# Fitting a nanobody to a helical patch on a DUF3227 protein

A patch of leucines, valines and alanines offers few side chains for hydrogen bonding, so a binder has to match its shape while accommodating the charged residues nearby. That is the problem posed by this helical site on a DUF3227 domain-containing protein.

The target sequence: MSRTQSFSQVLLECVDEGLSVLGNEPRQAVYQYLSTIHSLDREQIPDKVDEFAAGLKKALGGASRVIERLILKKLFQRIGSTFRETPDSEFTDYVSEAKRRFEITSTKHSDPLEGLRSKKGQVPS

The starting nanobody: QVQLQESGGGLVQPGGSLRLSCAASGSDLSIRINGWYRQPPGKQREWVATIASPEFINYADSVKGRFAISRDNAKNTVYLQMNDLKPEDTAVYYCNALSADGSSWGQGTQVTVSS

Predicted starting complex, target first:
């Protein structure tokens, strides 16, 4: 396996997909809200994950956790793992762990069995 | 898991109003993303409105200014106030509640606007 996408690109795609459950127009409204109210453009999200989580909570209230969980499920699937919640972890902690695993997996591109026995880890408890 | 029951549909003349209700049990709607959808005769289901918080409410262009979505957390109920109804608003209206594991849907309530 060879990954040509950066972690930032993968994360942005997962954010798009997680927000798409709202519908295309509402997804645009969330991005507009973050850009206008929080000065956070979509492309900046990978560098400002904590600001994204905070802005999402202000936009969506308690429902923000639905979107966060959907993003994380897709993110961990994209890196060959499974998302599992732990009691003390926040969105930014999970994204940091996914990045760590992504970087490890990306350096093992020549393993012929990678697709069958990928190094899947659990999200830290 | 959340169970949803719509009510308030009926027959109304053009220019009239209806208020749809979607009562939920089994889980709080306030920690879900709630929406209204409709399926006009012979067409696919289409999005109408979404509420995730008091600060995040969105509508399809076709209903802006005429419809208002709201949520009453004490009654665990989502509403759709429909004003200035038009024949093209005729549809079965469904509410939904979205979680990370998927959507829960009601069975729908018929709205008919006769002209």
């Amino acid at each position: 396996m060879s990954r040509t996408q950066s972690f930032s690109q993968v994360l942005l795609e997962c954010v798009d997909e997680g927000l798409s459950v709202l519908g295309n127009e509402p997804r645009q409204a969330v991005y507009q809200y973050l850009s206008t109210i929080h000065s956070l453009d979509r492309e900046q999200i990978p560098d400002k994950v904590d600001e994204f989580a905070a802005g999402l909570k202000k936009a969506l209230g308690g429902a923000s956790r639905v979107i966060e969980r959907l993003i994380l499920k897709k993110l961990f699937q994209r890196i060959g793992s499974t998302f599992r919640e732990t009691p003390d972890s926040e969105f930014t902690d999970y994204v940091s762990e996914a990045k760590r695993r992504f970087e490890i997996t990306s350096t093992k591109h020549s393993d012929p069995l990678e697709g069958l026995r990928s190094k899947k880890g659990q999200v830290p408890s | 898991q959340v169970q949803l029951q719509e009510s308030g549909g009926g027959l109304v003349q053009p220019g009239g109003s209806l208020r749809l209700s979607c009562a939920a049990s089994g889980s709080d709607l306030s920690i879900r993303i709630n929406g209204w959808y409709r399926q006009p005769p012979g067409k696919q289901r289409e999005w109408v409105a979404t509420i995730a918080s008091p600060e995040f409410i969105n509508y399809a262009d076709s209903v802006k200014g005429r419809f208002a979505i709201s949520r009453d957390n004490a009654k665990n109920t989502v509403y759709l106030q429909m004003n200035d109804l038009k024949p093209e608003d005729t549809a079965v209206y469904y509410c939904n509640a979205l979680s990370a594991d998927g959507s829960s849907w009601g069975q729908g309530t018929q709205v008919t606007v006769s002209s």

All structures and binding effects here are computed, and none has been tested experimentally. Numbering runs sequentially along each chain, without an antibody scheme. Each variant is made from the parent sequence, meaning the best design so far.

## The CDR3 charge and the CDR1 loop

The predicted affinity conferred by Asp101Ser trails far behind that of the parent sequence. Asp101 in CDR3 forms a salt bridge with target Lys73. Serine removes the charge, and the model finds no reliable placement for the binder.

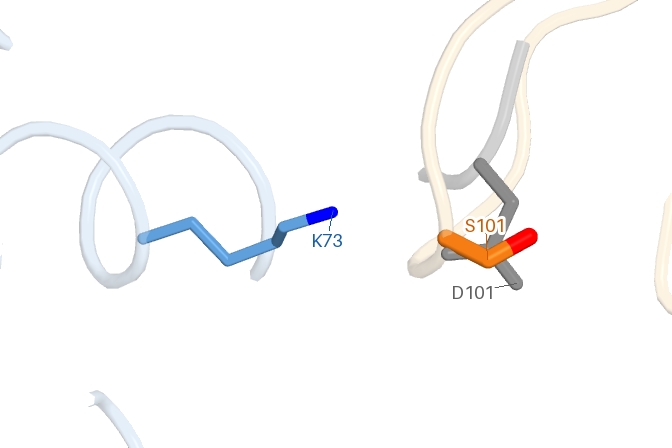
Asp101Ser beside target Lys73, with the old side chain gray, the new one orange and the target blue. The close-ups each come from a single predicted structure, whose polar contacts are dashed; some don't hold up in repeat predictions, and the text doesn't count them.

For Leu29Ile/Arg32Tyr, predicted binding moves upward, and both swaps join the parent sequence. In CDR1, position 29 still makes no lasting contact, and position 32 still only grazes target Ala63 and Val66. Binder Ala100 gains a backbone hydrogen bond to target Lys73, so the benefit may be indirect.

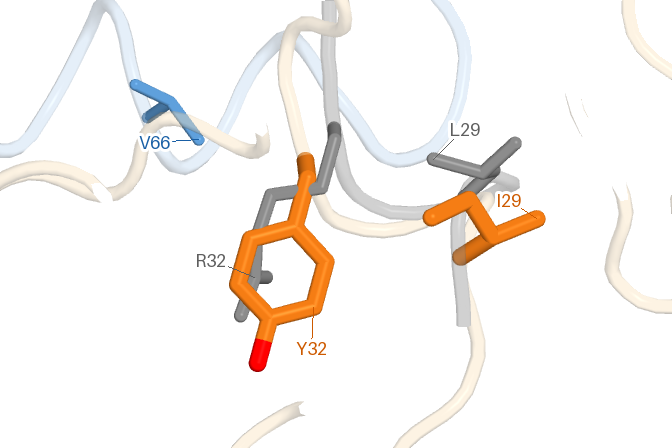
Leu29Ile/Arg32Tyr with target Val66.

## CDR2 and the surrounding hydrophobic contacts

The Ala52Leu variant is expected to bind far more weakly than the parent sequence. Ala52 in CDR2 lightly touches target Leu22, Leu60 and Ala63, while leucine packs against both target leucines. That looks like suitable chemistry, and the contacts do not explain the loss.

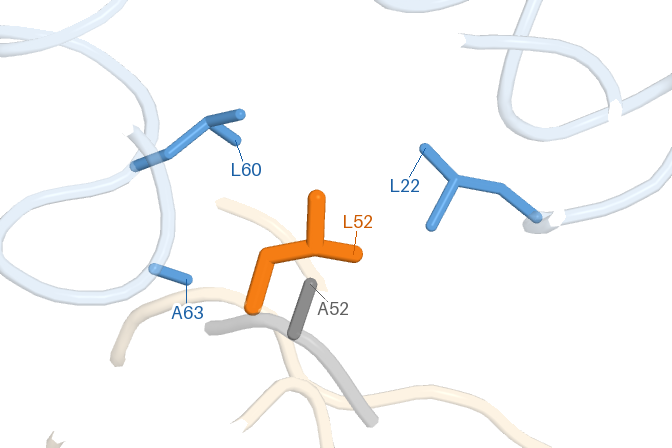
Ala52Leu among target Leu22, Leu60 and Ala63.

With Tyr32Glu/Phe56Tyr, the modeled interface binds far worse. Binder Phe56 normally rests on target Ala29, Val30, Ala59 and Leu60, but this variant has no dependable binding mode. A hydroxyl on that nonpolar surface could be costly, as could a charge near target Ala63 and Val66.

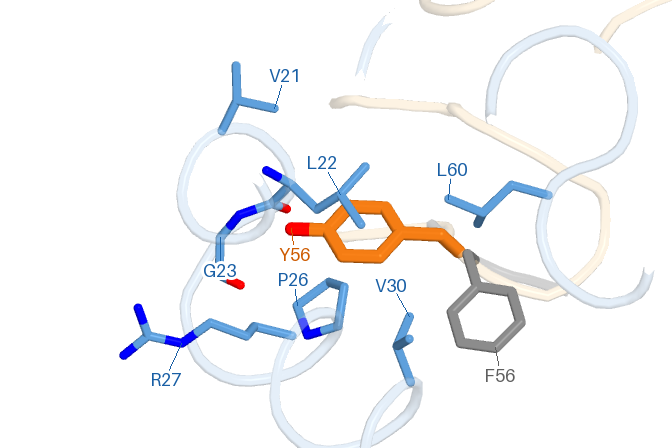
Phe56Tyr laid onto the earlier design's pose, with target residues including Leu22, Pro26, Val30 and Leu60.

Adding Ser99Leu is predicted to weaken binding. Leucine turns a glancing CDR3 contact with target Val66 into packing, but binder Ile33 loses its hold on that valine and binder Ala100 loses its hydrogen bond. The new contact seems to cost more than it brings.

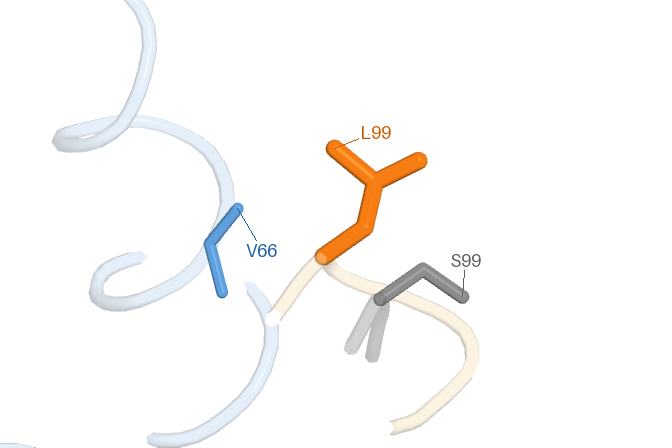
Ser99Leu beside target Val66.

The computed affinity of Phe56Gln/Ala100Lys falls far below that of the parent sequence, and its placement is uncertain. Glutamine replaces a well-packed ring with a polar group, while lysine puts positive charge where alanine meets target Arg69, Leu70 and Lys73. Either could be responsible.

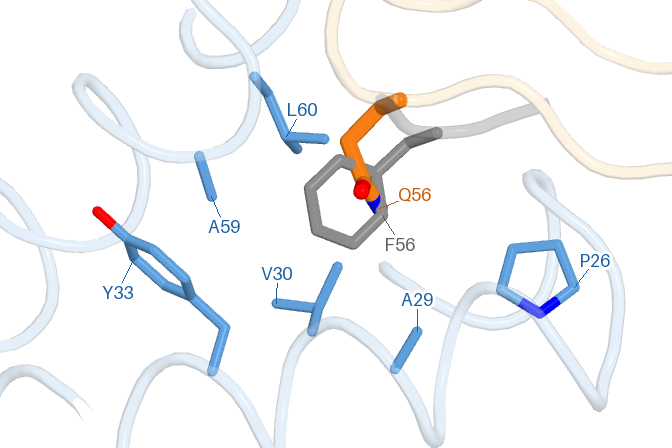
Phe56Gln with target residues including Ala29, Val30, Ala59 and Leu60.

## Loop contacts near target Lys73 and Ala63

Asp101Gly leaves predicted binding about level and is not carried forward. The salt bridge to target Lys73 gives way to a faint contact, while binder Phe56 gains packing on target Tyr33. The bridge therefore seems dispensable, and lost charge alone cannot explain the serine result.

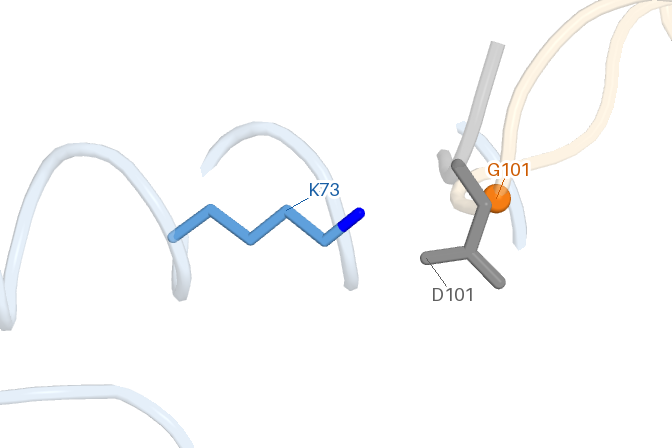
Asp101Gly beside target Lys73.

The Ser30Leu variant is expected to bind more strongly and becomes the parent sequence. Ser30 in CDR1 only skims target Gly62 and Ala63, whereas Leu30 forms a hydrogen bond with that alanine. The bond joins the two backbones, so leucine may help by changing how the loop sits.

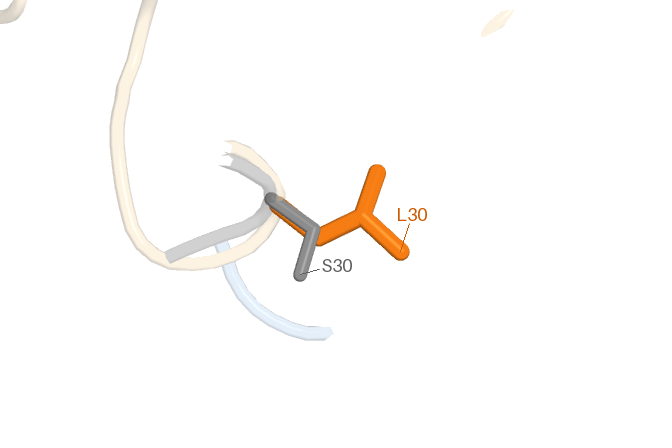
Ser30Leu, with no target residue close enough to draw.

## Packing around target Val21 and Leu22

For Asn58Phe/Leu98Asn/Asp101Ser, the modeled interface binds far worse. In the parent sequence, Asn58 hydrogen bonds to the backbone of target Leu22 and lies against target Pro26, Leu98 covers target Val21, and Asp101 pairs with target Lys73. With all three altered, no convincing pose emerges, and no single swap can be blamed.

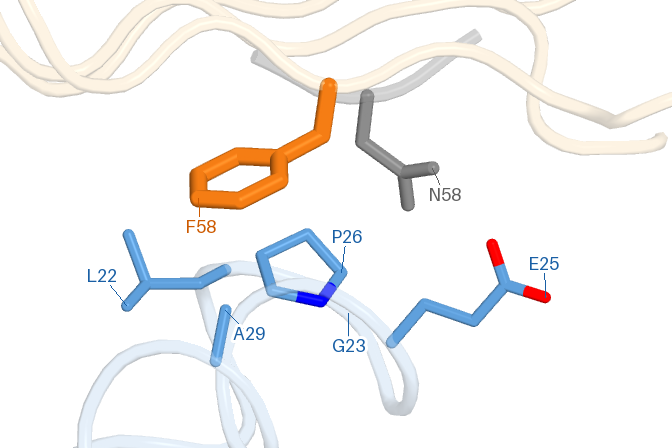
Asn58Phe with target Leu22, Gly23, Glu25, Pro26 and Ala29.

Adding Leu98Phe/Ser99Val/Ala100Val should weaken binding, the model predicts. Phe98 reaches beyond target Val21 to Val66 and Ile67, and position 99 stays marginal. Val100 leaves target Arg69, Leu70 and Lys73 for Val66. The binder shifts, gaining some CDR1 packing but losing its Leu30 hydrogen bond, which suggests that a bulkier CDR3 displaces useful contacts.

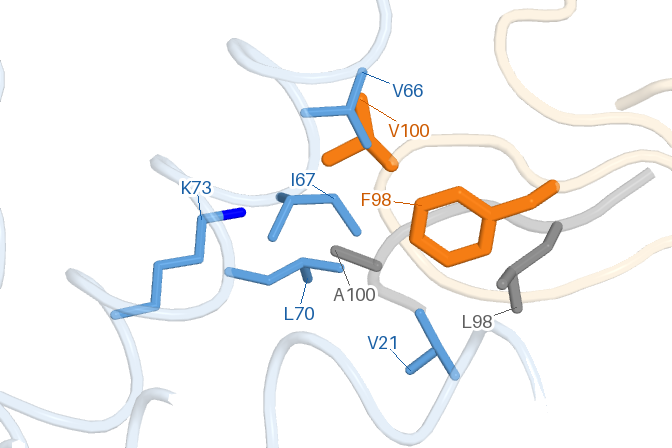
Leu98Phe and Ala100Val, the old binder laid onto the new pose, with target Val21, Val66, Ile67, Leu70 and Lys73.

The predicted affinity conferred by Ala52Leu, now alongside Leu30, trails far behind that of the parent sequence. Leucine again meets target Leu22 and Leu60, but the binder moves. Its Tyr32 and Tyr37 gain contacts, while Leu30 loses its hydrogen bond and Ile33 comes away from target Val66 and Ile67. The extra bulk appears hard to accommodate in this setting.

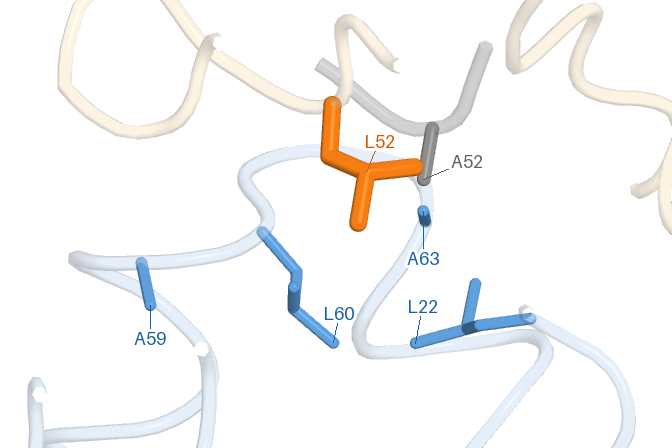
Ala52Leu with target Leu22, Ala59, Leu60 and Ala63.

With Ile31Lys/Ala52Leu/Asn58Phe, predicted binding rises, and all three swaps enter the parent sequence. Leu52 fits against target Leu22 and Leu60. Phe58 gives up asparagine's hydrogen bond and spreads across target Glu25, Pro26 and Ala29. Lys31, like isoleucine before it, merely brushes target Gly62 and Val66.

Binder Ile33 gains packing on target Ala63, although the binder's Leu30 hydrogen bond and Leu98 packing are lost. Since Leu52 alone is unfavorable, its companions probably let it fit, perhaps through a broader nonpolar face on CDR2.

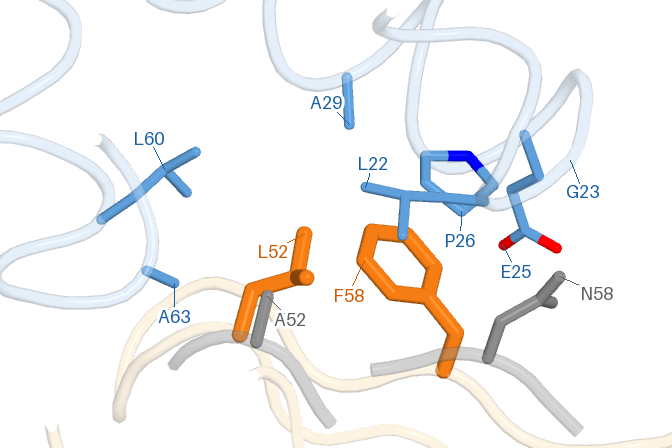
Ala52Leu and Asn58Phe with target residues including Leu22, Glu25, Pro26, Ala29 and Leu60.

## Polar side chains in CDR2 and CDR3

The Ser53Thr/Ile57Thr/Leu98Asn variant is expected to bind far more weakly than the parent sequence, and cannot be placed reliably. Binder Ser53 hydrogen bonds to the backbone of target Ala59 and sits against target Leu60, where threonine's extra methyl might crowd it. Binder Ile57 has no stable contact, and Leu98 now only grazes target Val21 and Val66.

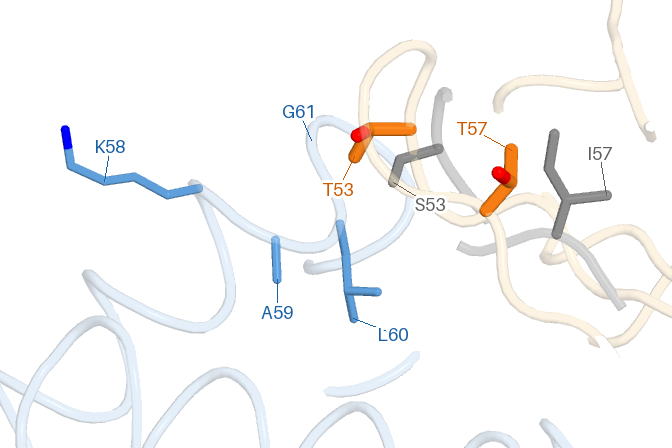
Ser53Thr and Ile57Thr with target Lys58, Ala59, Leu60 and Gly61.

For Ile57Thr/Leu98Asn/Asp101Ser, the modeled interface binds far worse, with no trustworthy pose even though binder Ser53 is intact. The swaps make two hydrophobic positions polar and remove Asp101, which now bridges to both Arg69 and Lys73 on the target.

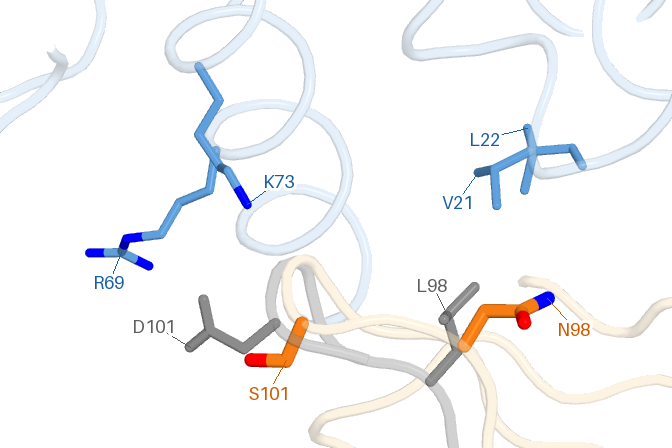
Leu98Asn and Asp101Ser with target Val21, Leu22, Arg69 and Lys73.

Adding Ser53Thr/Leu98Asn is predicted to make binding far weaker. The binding mode is unresolved despite the binder keeping Ile57 and Asp101. Disturbing the bond to target Ala59, putting an amide near target Val21, or both may account for it.

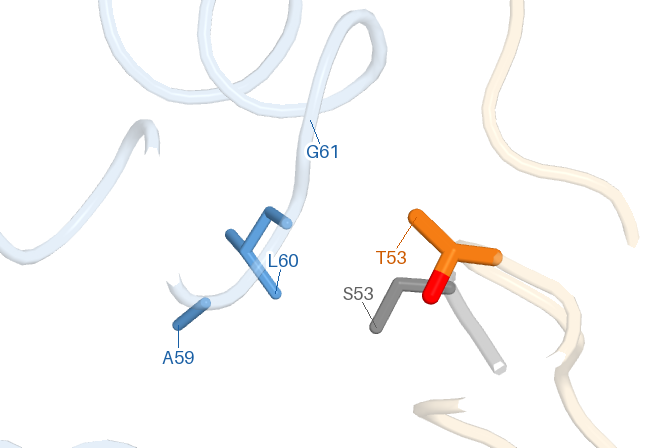
Ser53Thr beside target Ala59, Leu60 and Gly61.

The computed affinity of Ser53Thr/Leu98Asn/Asp101Ser lies far below that of the parent sequence. It adds the loss of the bridges to target Arg69 and Lys73 to the previous pair of swaps, and again yields no credible pose.

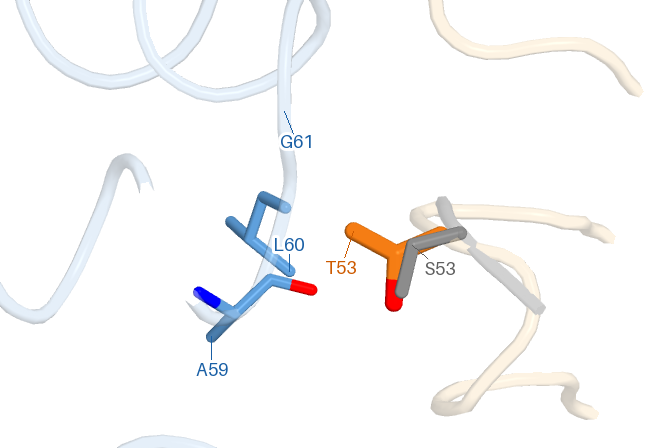
Ser53Thr laid onto the earlier design's pose, with target Ala59, Leu60 and Gly61.

## The whole interface

The best design carries Leu29Ile/Ser30Leu/Ile31Lys/Arg32Tyr/Ala52Leu/Asn58Phe. It is predicted to bind far better than the starting nanobody, with a confidently modeled interface.

Its sequence: QVQLQESGGGLVQPGGSLRLSCAASGSDILKYINGWYRQPPGKQREWVATILSPEFIFYADSVKGRFAISRDNAKNTVYLQMNDLKPEDTAVYYCNALSADGSSWGQGTQVTVSS

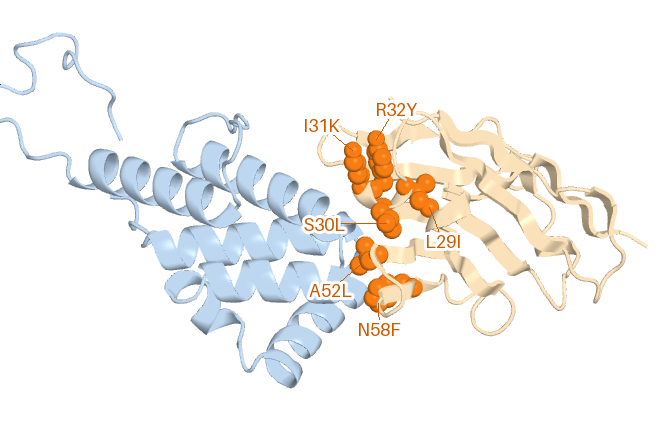
The final complex, with the target pale blue, the binder pale orange and side chains that differ from the start as orange spheres.

The predictions favor a hydrophobic center on the binder: Ile33 against target Leu22, Ala63, Val66 and Ile67, Leu52 against target Leu22 and Leu60, and the rings of Phe56 and Phe58 along the target helix from Glu25 to Tyr33. Around it they favor small side chains, with Ser53 bonding to the target backbone and Ala100 and Asp101 meeting target Arg69 and Lys73. Leucine is also preferred over serine at binder position 30, and glycine is tolerated at 101 in the one setting tried.

They disfavor serine at 101, added bulk at 99, and Leu52 without its companion swaps. Polar replacements at 56 or 98, threonine at 53 and larger residues at 100 also look risky, though each appears only in combination. On this target, extra hydrophobic contact seems to help only when the rest of the binder can accommodate it.